# Mutating an antibody Fv against an OmpA family protein from Alphaproteobacteria

Target sequence: MRVGFDSGSAKLGPQASQQLKRIAEGMSKDEQLRLQLLAYAGGTSETASQARRLSLSRALAARSYLIGEGVRSTRIDVRALGNKSEGGPPDRIDIIITKR

Starting Fv, with VH and VL each numbered sequentially: VH: EVQLVESGAEVKKPGASVKVSCKASGYTFTDFFIHWVRQAPGQRLEWMGWINTGTGYAKYSQKFQDRVTITRDTSASTAYMELSSLRSEDTAIYYCARSRRLPSKGGYTLPLAAFDYWGQGTLVTVSS VL: QSALTQPASVSGSPGQSITISCTGTSSDVGLIDYVSWFQQHPGKAPKLMLYDVSERPSGVSSRFSGSKSGNTASLTISGLQAEDEADYYCSSVTADADLVFGGGTKLTVL

All structures and binding changes described here were predicted by computer, and none was measured at the bench.

## Mutant 1: VH Y108M

VH Tyr108, in CDR-H3, hydrogen-bonded to target Asp6 and lay against the stretch from Lys11 to Pro14. With methionine there, predicted affinity was essentially unchanged, and the starting Fv remained the working design. Methionine only grazed target Lys11, Leu12 and Gly13, so the tyrosine's contacts apparently contributed little.

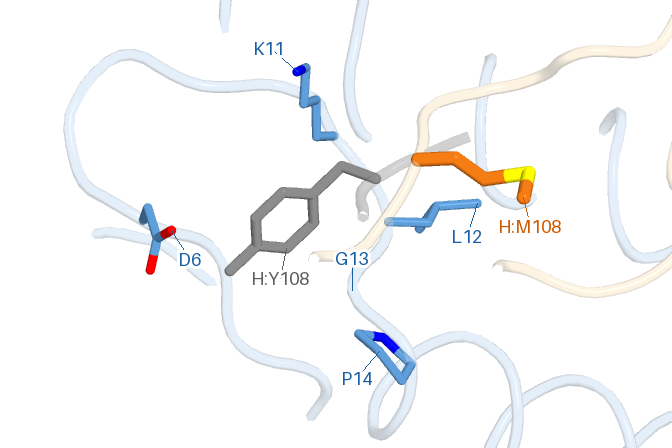
VH Y108M beside target Asp6 and Lys11 to Pro14, with the old side chain gray, the new one orange and the target's residues blue. Dashes in these pictures mark polar contacts in a single prediction; the discussion ignores those that don't recur across predictions.

## Mutant 2: VL A97Q

In CDR-L3, VL Ala97 rested against target Ser64 and Ile67, both in a helix. Glutamine lowered predicted affinity sharply and was dropped. The complex could not be modelled reliably, so any explanation is tentative, but a space suited to a methyl group may not accept a longer side chain.

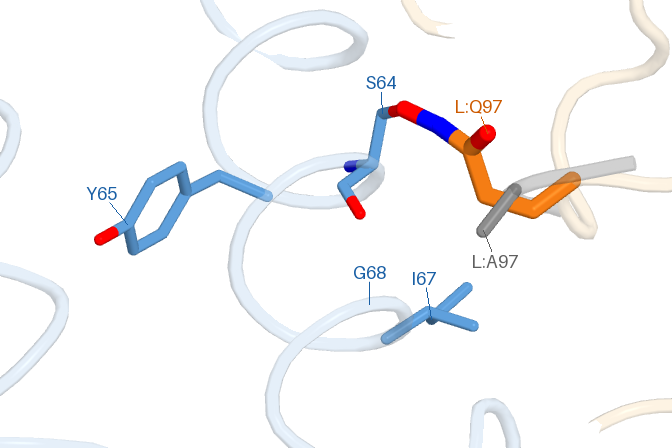
VL A97Q with target Ser64, Tyr65, Ile67 and Gly68.

## Mutant 3: VH N52D

VH Asn52, in CDR-H2, hydrogen-bonded to target Glu69 and the backbone of Gly68. The aspartate mutant was a far poorer predicted binder and was discarded. Its placement on the target was uncertain. Aspartate resembles asparagine in shape, but it lacks the amide hydrogen-bond donor and would probably be repelled by target Glu69.

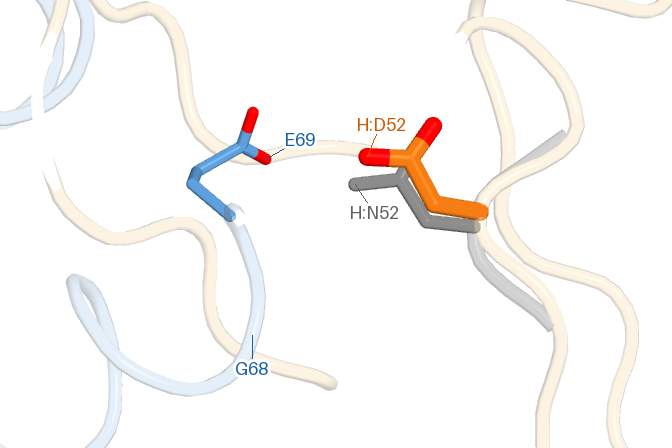
VH N52D, superposed on the earlier design's pose, with target Gly68 and Glu69.

## Mutant 4: VH P103R and VL Y34W

VH Pro103 touched target Pro14 and Ser17. VL Tyr34, in CDR-L1, hydrogen-bonded to the backbone of target Ala10 and Leu12 and leaned on Lys11 and Ala61. Together the mutations weakened the modelled interaction, and neither was kept.

The arginine merely brushed target Pro14, while tryptophan retained only the Ala61 contact. VH Leu102 reached target Tyr65, and VL Ala97 left Ser64. Losing the tyrosine hydroxyl or the proline's rigidity could each explain the decline.

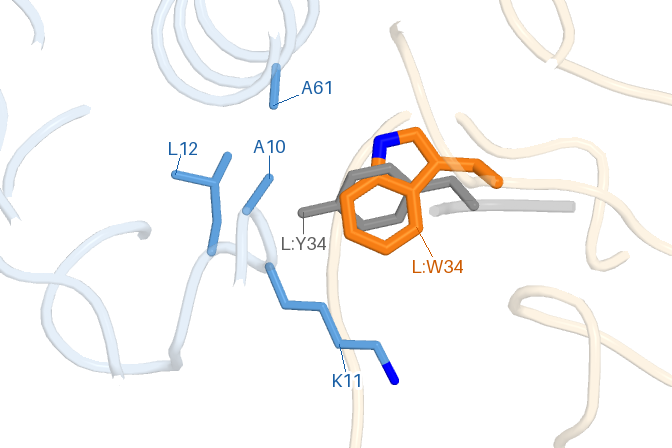
VL Y34W with target Ala10, Lys11, Leu12 and Ala61.

## Mutant 5: VL A95G

VL Ala95, in CDR-L3, touched target Leu60 and hydrogen-bonded through the backbone to Arg63. Predicted affinity increased with glycine, and this mutant became the working design. The bond to target Arg63 survived while the Leu60 contact disappeared, so the contacts do not explain the gain. Glycine's backbone freedom may have let the loop sit more comfortably against the helix.

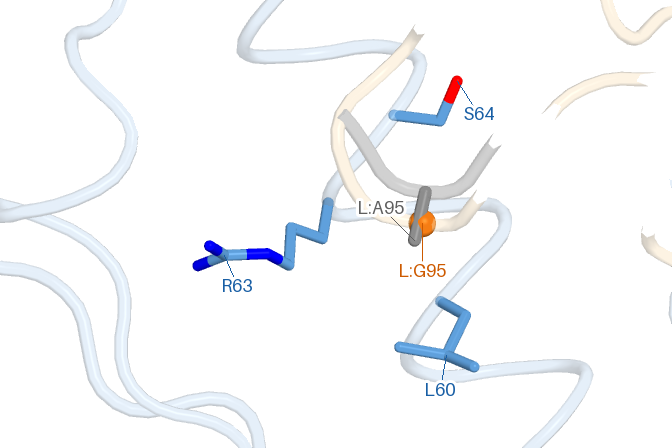
VL A95G with target Leu60, Arg63 and Ser64.

## Mutant 6: VH K59S and VL Y34L

VH Lys59, in CDR-H2, lay against target Ile67. VL Tyr34 now bonded to the backbone of target Ala10 and Lys11 and touched both residues and Ala61. The pair was predicted to weaken binding and was set aside.

Neither new side chain kept a lasting contact, and VH Pro111 left target Tyr65. A new hydrogen bond from VL Asp33 to target Ser57 and a salt bridge from VL Glu55 to target Lys11 apparently did not compensate. Either mutation could have been responsible.

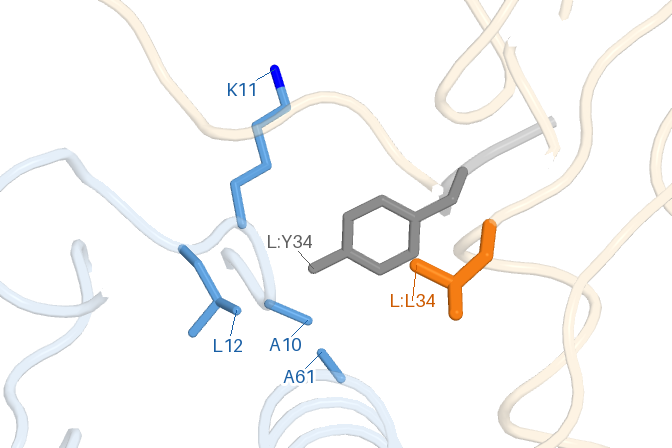
VL Y34L with target Ala10, Lys11, Leu12 and Ala61.

## Mutant 7: VL I32W and VL A97L

VL Ile32, in CDR-L1, had no persistent target contact, whereas VL Ala97 sat against target Ser64 and Ile67. Enlarging both made the modelled interaction much weaker, so the working design stood.

Tryptophan reached target Leu60 and Ser64, and leucine kept the alanine's partners. However, VH Lys59, Tyr108 and Pro111 lost their respective contacts with target Ile67, Asp6 and Tyr65. Added bulk on VL may have pushed VH out of position, though this mutant alone could not separate the two mutations.

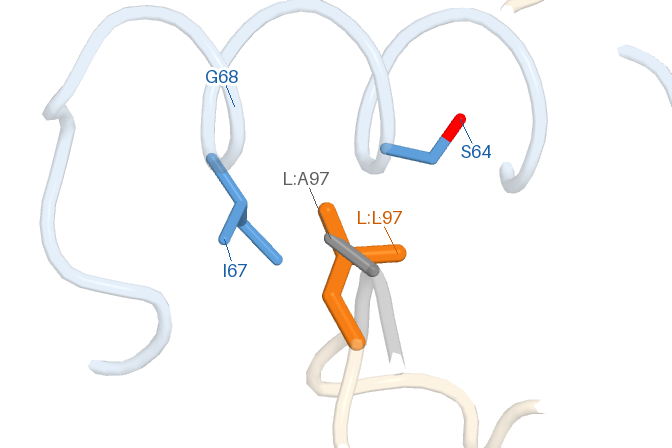
VL A97L with target Ser64, Ile67 and Gly68.

## Mutant 8: VH K59W

Here the lysine lying against target Ile67 was replaced on its own. Predicted affinity was lower with tryptophan, and lysine stayed. The ring still touched target Ile67, leaving no obvious cause among the contacts. A long, flexible side chain may fit here better than a rigid ring or a short serine.

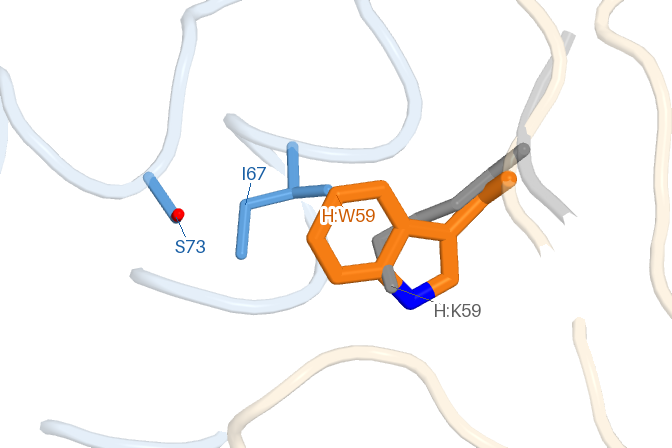
VH K59W with target Ile67 and Ser73.

## Mutant 9: VL A97L

VL Ala97, the neighbor of target Ser64 and Ile67, was changed to leucine alone. Predicted affinity decreased steeply, and the mutation was rejected.

Leucine touched the same residues, but the Fv shifted on the target. VL Asp96 gained a hydrogen bond to target Ser73, while VH Lys59, VH Pro111 and VL Tyr34 lost their links to target Ile67, Tyr65 and Ala10. Since polar glutamine and nonpolar leucine both fared badly, size was the likely problem. This mutation could by itself account for mutant 7.

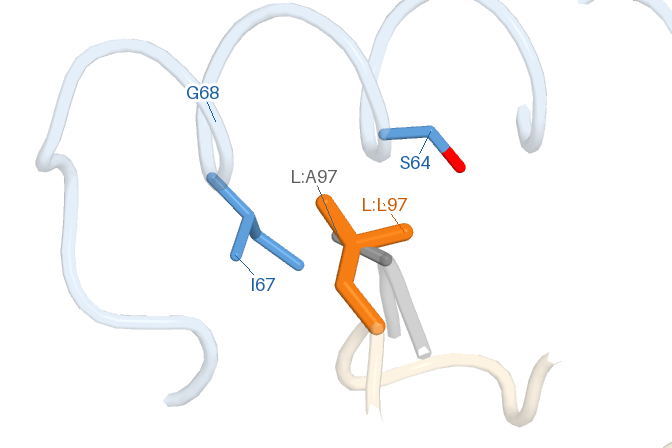
VL A97L with target Ser64, Ile67 and Gly68.

## Mutant 10: VL L31Y and VL D96F

VL Leu31 touched target Leu60, and VL Asp96 formed a salt bridge with target Arg63. Two aromatic replacements left predicted affinity about level and were not carried forward.

Tyrosine lay against target Ser57 and Leu60, with a backbone hydrogen bond to Ser57. Phenylalanine covered target Arg63, Ile67 and Ser73. VL Asp33 also met target Lys11, and VL Tyr34 left Ala61. The new packing may have offset the lost salt bridge.

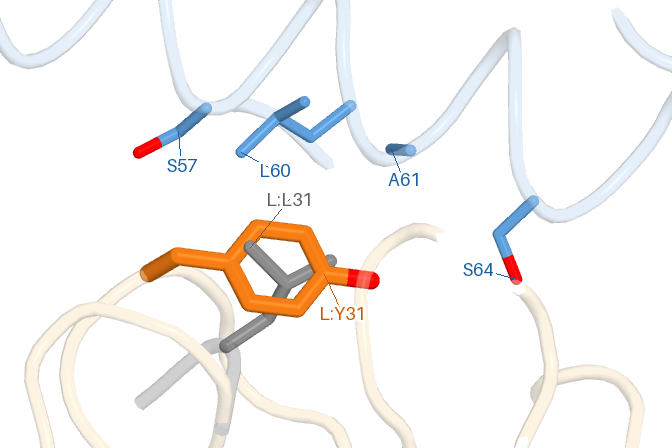
VL L31Y with target Ser57, Leu60, Ala61 and Ser64.

## Mutant 11: VH Y108E

In the working design, VH Tyr108 still bonded to target Asp6 and touched Lys11, Leu12 and Gly13. Glutamate made no appreciable difference to predicted affinity and was not adopted. It formed no stable contact, even with the positively charged target Lys11. As with methionine, the result suggested that little depended on this side chain.

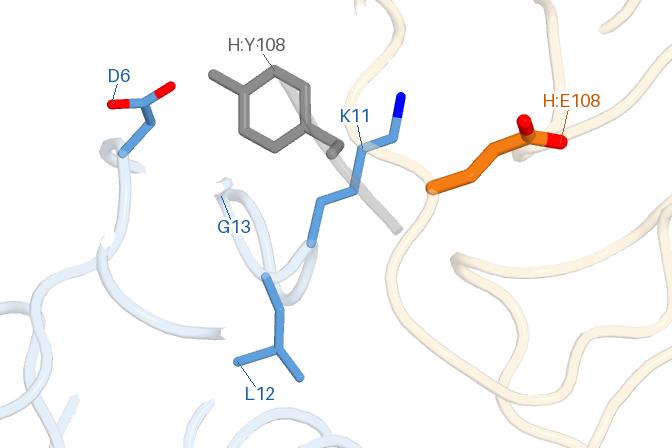
VH Y108E with target Asp6, Lys11, Leu12 and Gly13.

## Mutant 12: VL I32R

VL Ile32, which made no regular contact with the target, became arginine. This was a much poorer predicted binder, and isoleucine was retained.

Arginine lay along target Ser57 and Leu60 and hydrogen-bonded to Ser64 and the Leu60 backbone. VH Thr109 gained a hydrogen bond to target Ser17, and VL Asp52 a salt bridge to Lys11. Yet VH Pro111 left target Tyr65, and VL Tyr34 lost its Ala10 bond and Lys11 packing. Like tryptophan, arginine may have wedged against the helix and disturbed more valuable contacts.

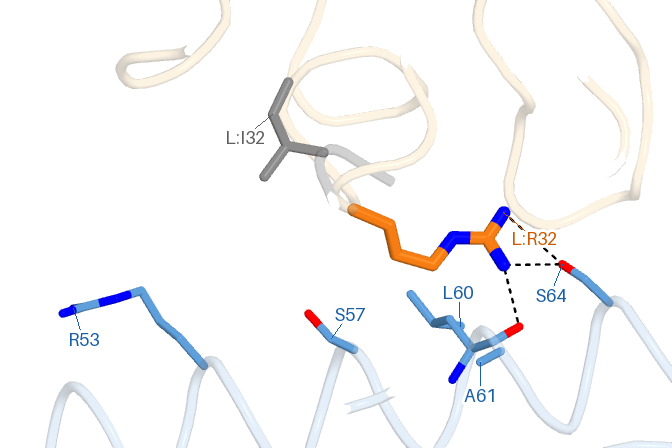
VL I32R with target Arg53, Ser57, Leu60, Ala61 and Ser64.

## Mutant 13: VH Y108W and VL G30L

VH Tyr108 contacted target Asp6 and Lys11 to Gly13, while VL Gly30, in CDR-L1, had no consistent partner. The modelled interaction got stronger, and both mutations entered the working design.

Tryptophan only skimmed target Leu12, leucine settled against Leu60 and Ala61, and VL Ala97 left Ser64. Covering that nonpolar patch is a plausible source of the gain, but neither mutation was tested alone, so the credit belongs to the pair.

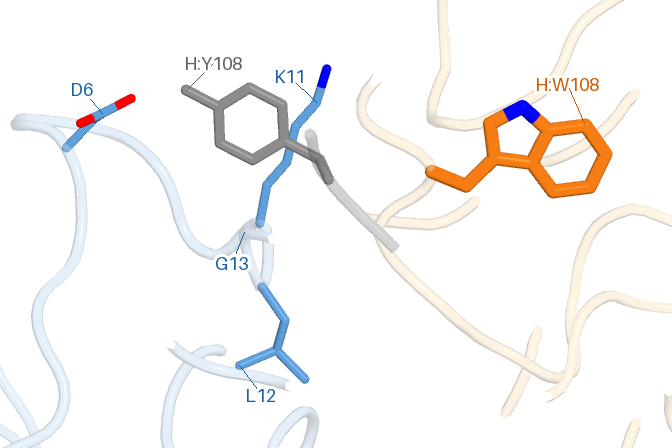
VH Y108W with target Asp6, Lys11, Leu12 and Gly13.

## Mutant 14: VH S104R

VH Ser104, in CDR-H3, did not engage the target. Predicted affinity held roughly steady with arginine, which was not kept. Arginine found no partner either, probably explaining its lack of effect. Elsewhere, VL Asp52 gained a backbone hydrogen bond to target Lys11, VL Ala97 regained Ser64, and VL Leu30 lost Leu60.

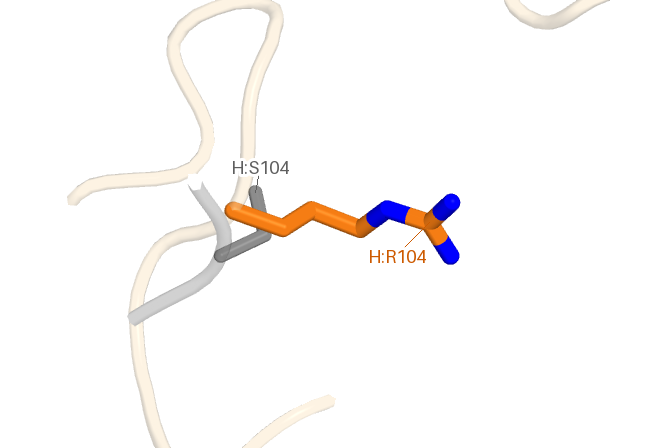
VH S104R, with no target residue near enough to be drawn.

## Mutant 15: VH T55I

VH Thr55, in CDR-H2, made only glancing contact with target Glu69. Isoleucine was predicted to strengthen binding and joined the working design. It packed against target Glu69, and VH Asn52 recovered the hydrogen bond to that residue seen in the starting Fv. The larger nonpolar side chain may have supported the glutamate's methylene groups, holding its carboxylate in place.

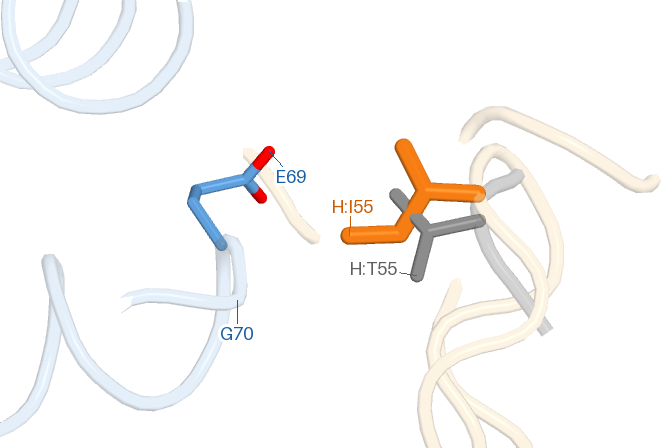
VH T55I with target Glu69 and Gly70.

## The final design

Mutant 15 was the best overall, carrying VH T55I and Y108W with VL G30L and A95G. Its predicted affinity was far higher than the starting Fv's, and its interface was modelled with confidence.

Final sequence: VH: EVQLVESGAEVKKPGASVKVSCKASGYTFTDFFIHWVRQAPGQRLEWMGWINTGIGYAKYSQKFQDRVTITRDTSASTAYMELSSLRSEDTAIYYCARSRRLPSKGGWTLPLAAFDYWGQGTLVTVSS VL: QSALTQPASVSGSPGQSITISCTGTSSDVLLIDYVSWFQQHPGKAPKLMLYDVSERPSGVSSRFSGSKSGNTASLTISGLQAEDEADYYCSSVTGDADLVFGGGTKLTVL

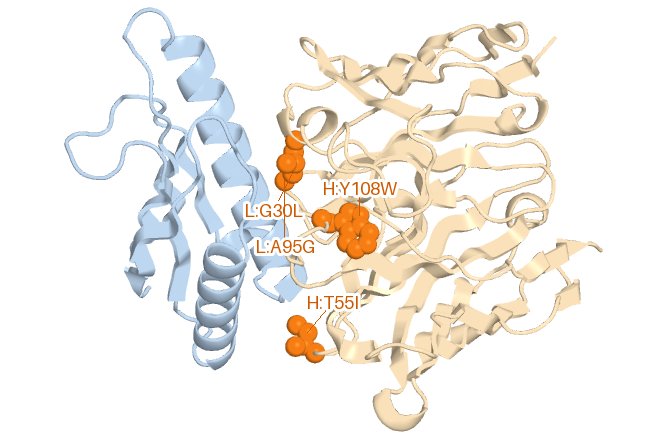
The final complex, with the target pale blue, the binder pale orange and side chains that differ from the start as orange spheres.

## What this target wants from a binder

The predictions favored a close fit along the target helix running through Arg53 to Glu69. At its far end, VH Phe33, Trp50 and Tyr57 packed around target Ile67, Gly68 and Gly70. Target Glu69 suited a neutral hydrogen-bond donor at VH 52, a nonpolar neighbor at VH 55 and a salt bridge from VH Arg101. An acid at VH 52 was strongly disfavored, and lysine was preferable to tryptophan at VH 59.

Near the helix's middle, the models favored small CDR-L3 residues: glycine at VL 95 and alanine at VL 97, with backbone hydrogen bonds from VL 94 and 95 to target Ser64 and Arg63. Nonpolar VL Leu30 covered target Leu60 and Ala61, although its separate contribution was untested. VH 104 and 108 appeared tolerant.

The main things to avoid were larger side chains at VL 97 and arginine at VL 32. Keeping VL Tyr34 bonded to the target's Ala10 loop and VH Pro111 against Tyr65 also seemed prudent, because several poorer predicted binders lost those contacts even while gaining others.